Target, the YjbR protein of Microbacterium azadirachtae: MATIEDVRDLGSSLERSYEVSVRGRRKFRVGQLVYVAFSPDALIMEFGFPKELRDGLVGGQPEKFQLPSPSDMRFHWVRADLAALDPGEAREFVVDAWRMVVPQKLSRAYDLAHPEGPA

Starting nanobody, numbered sequentially along its chain: QVQLVESGGGSVQPGGSLRLSCVVSGYTFGIYLMGWFRQVPGKGLEWVSGIDTDTDYTYYADSVKGRFTISQDNAKNTVYLQMNSLKPEDTAMYYCAALWRRPGTLRSSFYWGKGTQVTVSS

Folding the sequences together gives this model.
Amino acid sequence: MATIEDVRDLGSSLERSYEVSVRGRRKFRVGQLVYVAFSPDALIMEFGFPKELRDGLVGGQPEKFQLPSPSDMRFHWVRADLAALDPGEAREFVVDAWRMVVPQKLSRAYDLAHPEGPA
Amino acid sequence: QVQLVESGGGSVQPGGSLRLSCVVSGYTFGIYLMGWFRQVPGKGLEWVSGIDTDTDYTYYADSVKGRFTISQDNAKNTVYLQMNSLKPEDTAMYYCAALWRRPGTLRSSFYWGKGTQVTVSS
Repeated sequence: MATIEDVRDLGSSLERSYEVSVRGRRKFRVGQLVYVAFSPDALIMEFGFPKELRDGLVGGQPEKFQLPSPSDMRFHWVRADLAALDPGEAREFVVDAWRMVVPQKLSRAYDLAHPEGPA
Repeated sequence: QVQLVESGGGSVQPGGSLRLSCVVSGYTFGIYLMGWFRQVPGKGLEWVSGIDTDTDYTYYADSVKGRFTISQDNAKNTVYLQMNSLKPEDTAMYYCAALWRRPGTLRSSFYWGKGTQVTVSS
């Protein structure tokens, strides 16, 4: 069961990333680009995810993920119920969303610096 | 399954050179980065170098910049690490790693070799 506190450090520590609050909603940004946003009660996490892959994610795990609002359907967004995710899973989706808004060289340097270790 | 086999480790004197090889075999579809990592017993894993397999762009940890060179030979499915000006602190077990991205996701996983020992005698 994940909460906003399980991912909040990432919003400030990922390279070029910072957290803001806009009208009671917390968001993670790189420059002007929002890549994660939370509902006011912080129970729903909206995050960047390729819209071409979105139907597979939501259809495969509907207990965790939902389509964005109709007005957001043309953008790269997915919604997650944080309580349905484990903390590690939630962190991985935040990093994935961040990868979409930074140059590839930065995201690849991050990937190399965060190994799982030899089996 | 992807298999990684390192070779080229050994013992050298400080200031010496070694060239490590990592042969990649099996189902390599989805691999986007290859890297070298090292570990001293009882210490954490340290990233050394990486290469983007599509563009040949290279990455280095600060501790090895100017001394180590990563390269690849796509025809041989092999990644190399040329290690020059070796120091005692370079002594470690060196692992080749392949970063694989699962189709339909942005997630990556690591495939690891079994390692090759490099010892720089003091």

All structures and outcomes here come from computer prediction, not from laboratory measurement.

## Round 1

The binder's Tyr32, in CDR1, rests on target Arg108 and hydrogen-bonds to Asp111, while its Phe110, in CDR3, lies against target Pro115 and Glu116. What do Tyr32Glu and Phe110Leu do?

They are predicted to be strongly deleterious, and no reliable complex emerges. Losing two aromatic surfaces probably costs packing, though the swaps cannot be judged separately.

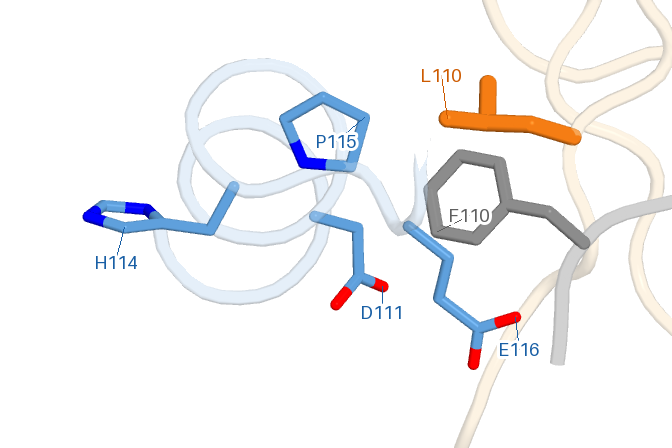
Phe110Leu, with the old side chain gray, the new one orange, and target residues, including Pro115 and Glu116, blue. These views use one predicted model apiece and draw its polar contacts as dashes; the text goes by what most predictions agree on, which may be fewer bonds.

## Round 2

Arg107 in CDR3 forms salt bridges with target Glu92 and Asp96. How does Arg107Tyr fare alongside Phe110Tyr, at the ring touching target Pro115 and Glu116?

The pair is expected to reduce affinity sharply. The binder's placement becomes uncertain, perhaps because tyrosine cannot replace arginine's charge; the added hydroxyl at 110 could also contribute.

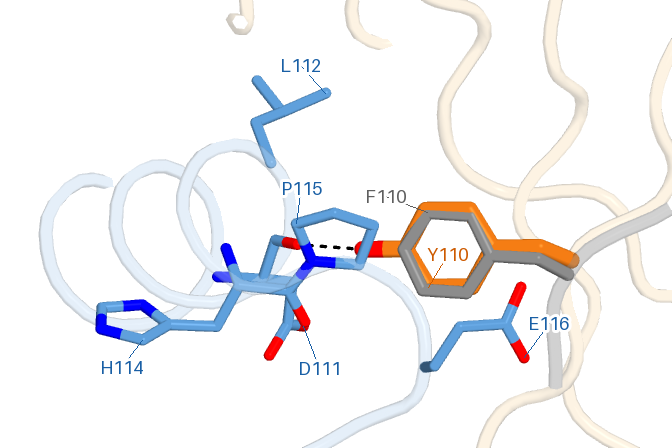
Phe110Tyr beside target Asp111, Pro115 and Glu116.

## Round 3

Tyr59 in CDR2 covers target Lys105, Ala109 and Leu112, whereas Gly104 in CDR3 only grazes target Leu53. What follows from Tyr59Gln with Gly104Gln?

The calculation heavily disfavors them and finds no convincing binding mode. Glutamine may be a poor substitute for a broad ring against a helix, or replacing glycine may strain CDR3.

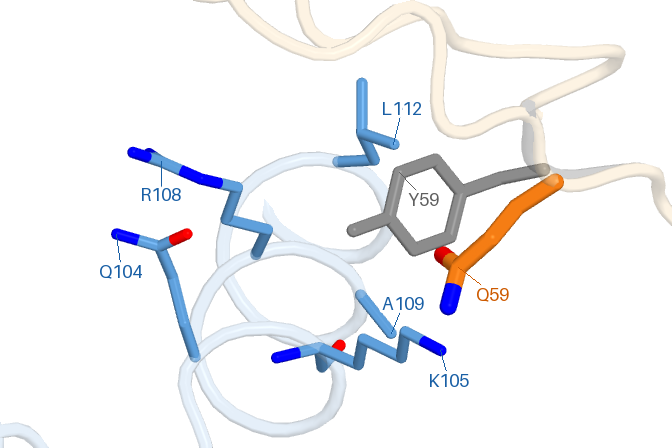
Tyr59Gln, overlaid on the earlier design's pose, near target Lys105, Ala109 and Leu112.

## Round 4

Neither Thr55 in CDR2 nor Trp100 in CDR3 touches the target consistently. Do Thr55Asp and Trp100Arg matter?

They are predicted to boost binding, and this variant becomes the template for further swaps. Asp55 forms a salt bridge with target Lys105, while Arg100 finds no lasting partner. The binder's Asp52 now also pairs with Lys105, and its Asp54 with target Arg108, although framework Tyr95 leaves target Pro118. A more acidic CDR2 plausibly suits this basic helix face, but Arg100 may help indirectly.

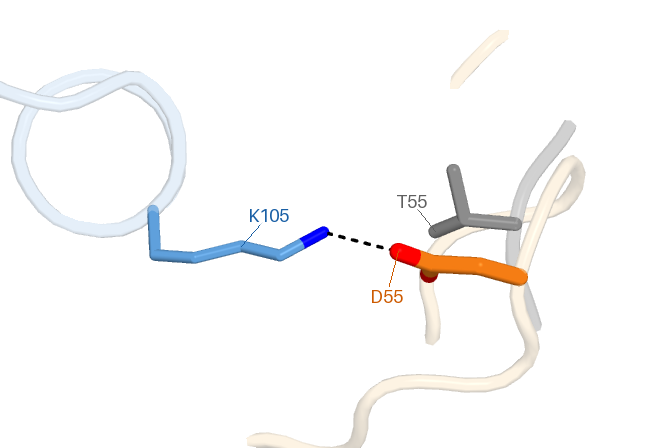
Thr55Asp beside target Lys105.

## Round 5

The template's Asp54 pairs with target Arg108, and its Leu106, in CDR3, nestles against target Pro50, Asp96 and Met100. What happens with Asp54Trp and Leu106Glu?

Binding is predicted to diminish greatly, with no dependable pose. One swap removes a charge partner and the other would put an acid beside Asp96, so either could be responsible.

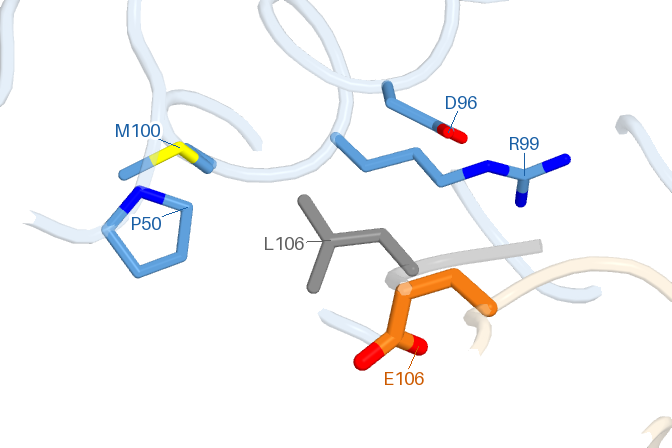
Leu106Glu among target Pro50, Asp96, Arg99 and Met100.

## Round 6

In CDR1, Leu33 presses on target Arg108 and Leu112, and Met34 just brushes Leu112. How do Leu33Gln and Met34Leu compare with the template?

They are predicted to be deleterious. Gln33 keeps both contacts and adds a hydrogen bond to the Arg108 backbone, while Leu34 stays marginal. The contacts do not explain the result, though burying a polar amide may be costly.

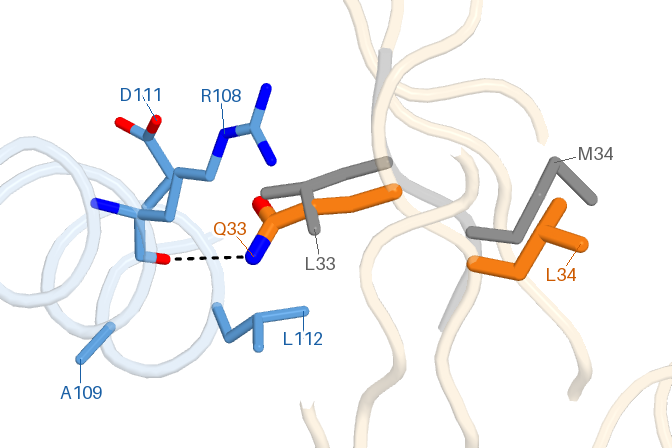
Leu33Gln and Met34Leu near target Arg108 and Leu112.

## Round 7

What if Leu33Ala shortens the side chain lying on target Arg108 and Leu112, while Asp55Thr replaces a partner of target Lys105?

The calculation disfavors this combination. Ala33 reaches only Leu112, and the binder's Phe37 and Trp47 lose that residue. Neither Thr55 nor Asp52 pairs with Lys105, although binder Tyr57 gains a hydrogen bond to it. Thinner packing and weaker charge pairing probably outweigh the gains.

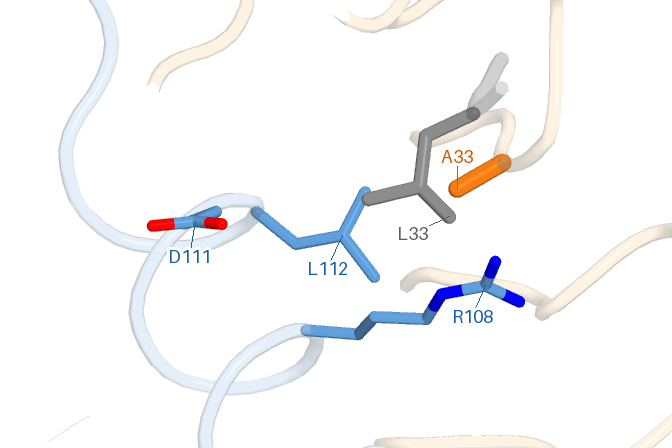
Leu33Ala facing target Arg108, Asp111 and Leu112.

## Round 8

The binder's Asp52 bridges target Lys105 and Arg108, and its Tyr59 lies across both, plus Ala109 and Leu112. What comes of Asp52Glu with Tyr59Glu?

These swaps are expected to reduce affinity markedly, and the complex is no longer well defined. Negative charge alone seems insufficient here: aspartate's shorter reach or tyrosine's flat surface may matter too.

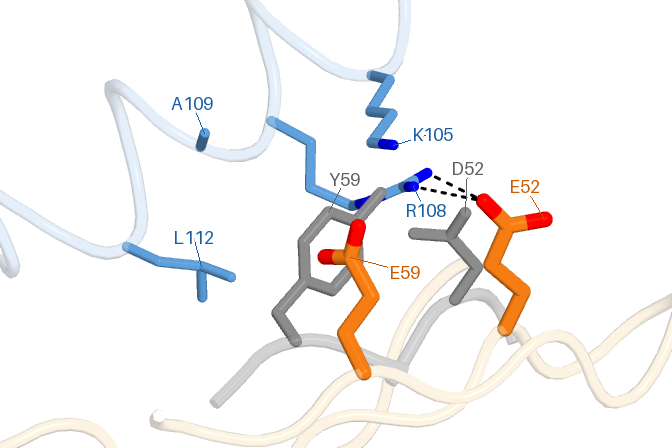
Asp52Glu and Tyr59Glu near target Lys105, Arg108 and Leu112.

## Round 9

Tyr59Lys changes the same ring on the target helix, and Gly104Trp enlarges a residue that skims target Phe49 and Leu53. How does the design respond?

The pair is predicted to be highly deleterious, leaving no trustworthy pose. Lysine could be repelled by target Lys105 and Arg108, and tryptophan may crowd CDR3.

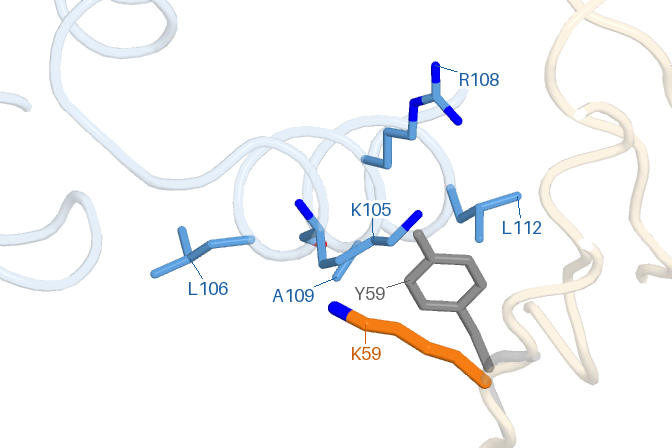
Tyr59Lys, overlaid on the earlier design's pose, beside target Lys105, Arg108 and Leu112.

## Round 10

What is the effect of Asp52Leu, at the acid linking target Lys105 and Arg108, together with Gly104Val, at the fringe of target Phe49 and Leu53?

They are predicted to diminish binding severely, and the binder cannot be placed with confidence. Leucine cannot form those salt bridges, a likely cost, while branched valine may restrict the loop.

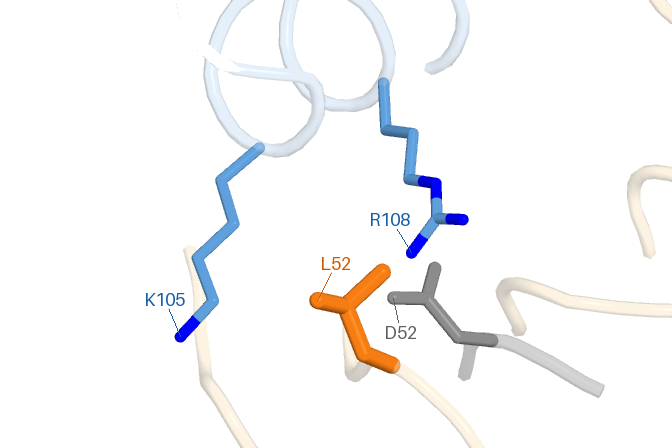
Asp52Leu next to target Lys105 and Arg108.

## Round 11

The template's Asp55 pairs with target Lys105, and its Leu106 contacts target Pro50, Asp96 and Met100. Where do Asp55Ile and Leu106Asn lead?

They are strongly disfavored by the calculation. Ile55 makes no stable contact, Asn106 retains only Asp96, and the salt bridges from binder Asp52 to Lys105 and binder Asp54 to target Arg108 disappear. Two separate parts of the interface appear to loosen together.

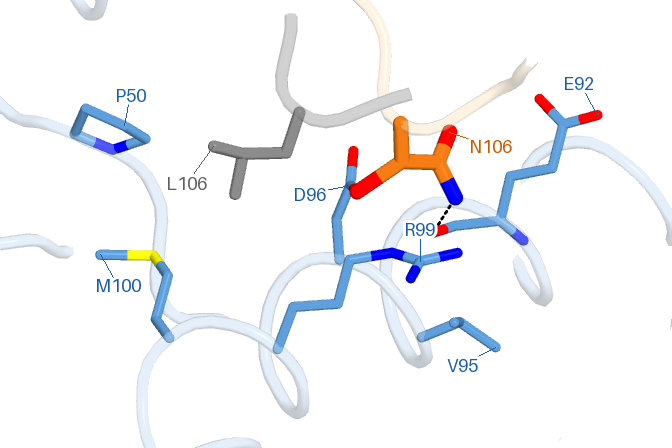
Leu106Asn among target Pro50, Asp96 and Met100.

## Round 12

Leu33 in CDR1 sits on target Arg108 and Leu112, and Leu99 in CDR3 on target Asp111. What do Leu33Ala and Leu99Ala bring?

A large reduction in affinity is expected, and no credible arrangement is found. Trimming both leucines may leave too little surface against the helix. Ala33 also featured in the disfavored variant of round 7, but never appears alone.

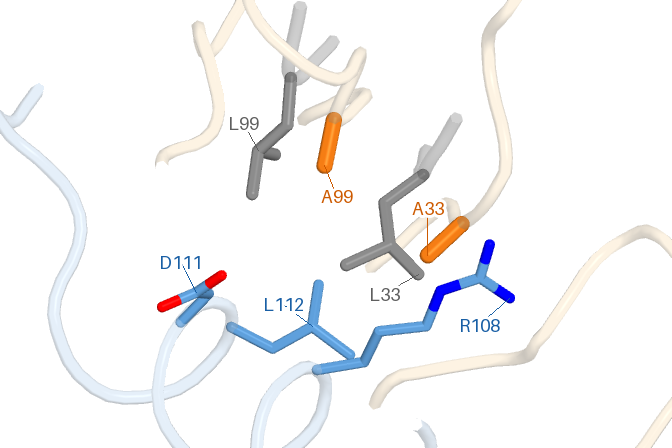
Leu33Ala and Leu99Ala opposite target Arg108, Asp111 and Leu112.

## Round 13

The binder's Leu33 and Tyr59 both touch target Arg108 and Leu112. How does Leu33Asp perform with Tyr59Phe?

The combination is predicted to be severely deleterious, with no settled pose. Since phenylalanine keeps the ring, a charge against Leu112 seems the likelier problem, although the missing hydroxyl cannot be excluded.

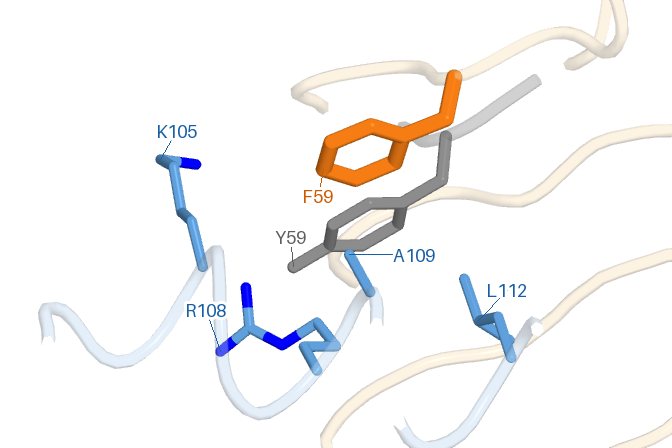
Tyr59Phe against target Lys105, Arg108, Ala109 and Leu112.

## Round 14

Asp54Ser alters a salt-bridge partner of target Arg108, and Gly104Ile a residue in faint contact with target Phe49 and Leu53. What results?

Binding is predicted to diminish. Ser54 has no regular partner, binder Asp52 loses its bridge to target Lys105 and its packing against Arg108, and Ile104 remains peripheral. The acidic cluster apparently weakens while the added bulk gains little.

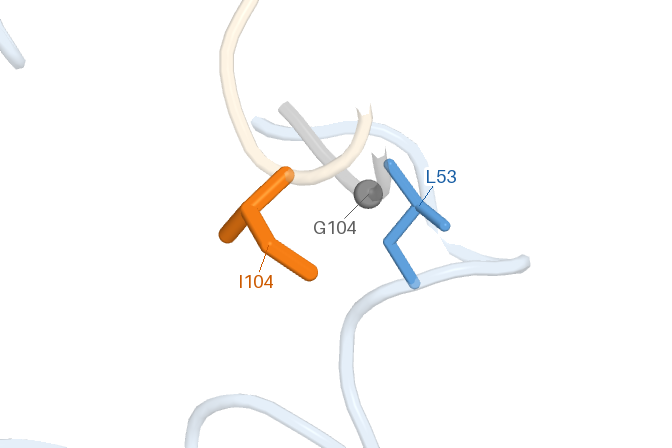
Gly104Ile near target Leu53.

## Round 15

What happens when Tyr59Asp replaces the ring spanning target Lys105, Arg108, Ala109 and Leu112, and Gly104Trp replaces the glycine bordering target Phe49 and Leu53?

The calculation disfavors them by a wide margin and yields no reliable geometry. Aspartate probably cannot cover the nonpolar Ala109 and Leu112, though tryptophan may share responsibility.

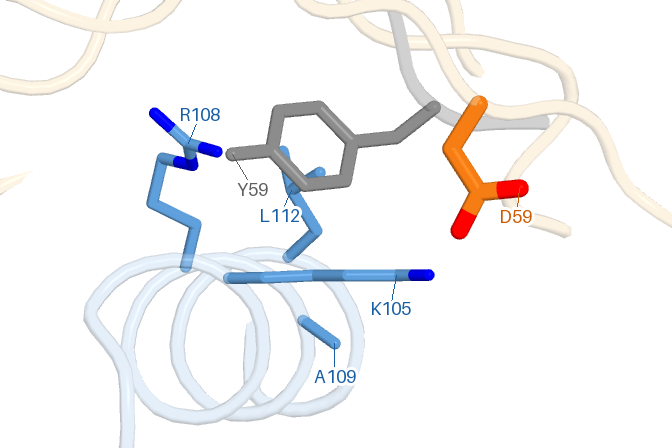
Tyr59Asp beside target Lys105, Arg108, Ala109 and Leu112.

## Round 16

In CDR3, Leu99 leans on target Asp111, while Ser109 has no persistent target contact. How do Leu99Ala and Ser109Gln fare?

They are expected to enhance affinity, and both join the template. Neither new side chain steadily touches the target, but their neighbors gain contacts. Binder Ser108 hydrogen-bonds to Asp111, binder Phe110 packs against it, and the backbone of binder Leu106 hydrogen-bonds to target Asp96. Binder Arg107 gives up its salt bridge to target Glu92. CDR3 may settle into a closer fit, through either swap. Unlike in round 12, Leu33 is intact, which may make Ala99 acceptable.

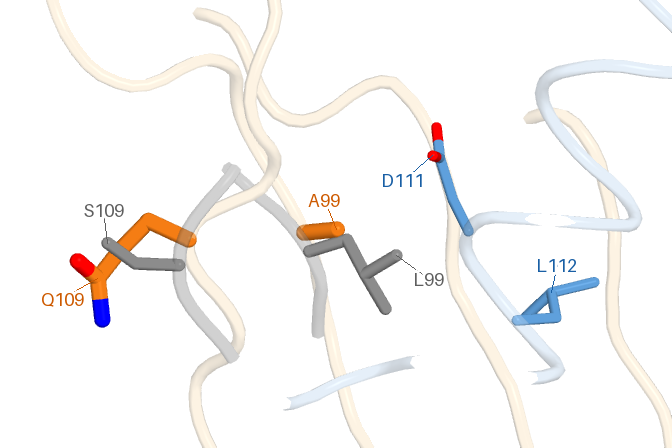
Leu99Ala and Ser109Gln near target Asp111 and Leu112.

## What the target wants

The best design carries Thr55Asp, Leu99Ala, Trp100Arg and Ser109Gln, and is predicted to bind far better than the starting nanobody, with a confidently modelled interface.

Its sequence: QVQLVESGGGSVQPGGSLRLSCVVSGYTFGIYLMGWFRQVPGKGLEWVSGIDTDDDYTYYADSVKGRFTISQDNAKNTVYLQMNSLKPEDTAMYYCAAARRRPGTLRSQFYWGKGTQVTVSS

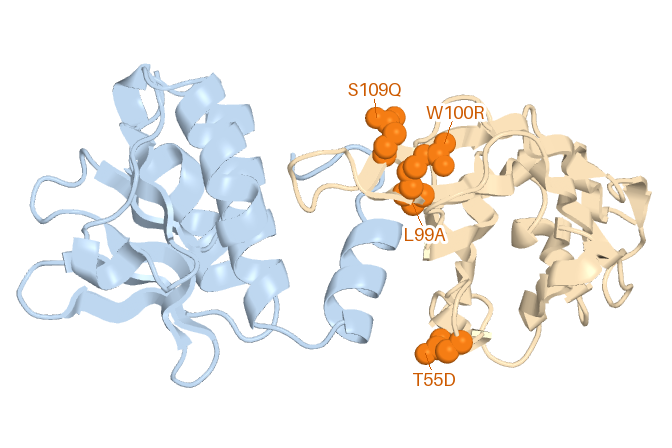
The whole final complex, with the target pale blue, the binder pale orange, and side chains that differ from the start as orange spheres.

The predictions favor aspartates at binder positions 52, 54 and 55, facing target Lys105 and Arg108. Beside them, they favor nonpolar and aromatic cover for target Leu112, supplied by Leu33, Tyr59 and framework Phe37 and Trp47. Binder Tyr32, Arg101 and Ser108 provide polar partners for target Asp111, and the rings of binder Phe110 and Trp112 meet target Pro115. Elsewhere in CDR3, the preferred arrangement has hydrophobic Leu106 against target Pro50 and Met100, and positive Arg107 by target Asp96.

The calculations argue against stripping acids from CDR2, shrinking Leu33, making binder positions 33 or 106 polar, or replacing Tyr59 or Gly104. Because the swaps all come in pairs, these individual preferences remain inferences. Both favored pairs leave the core side chains in place and change their surroundings.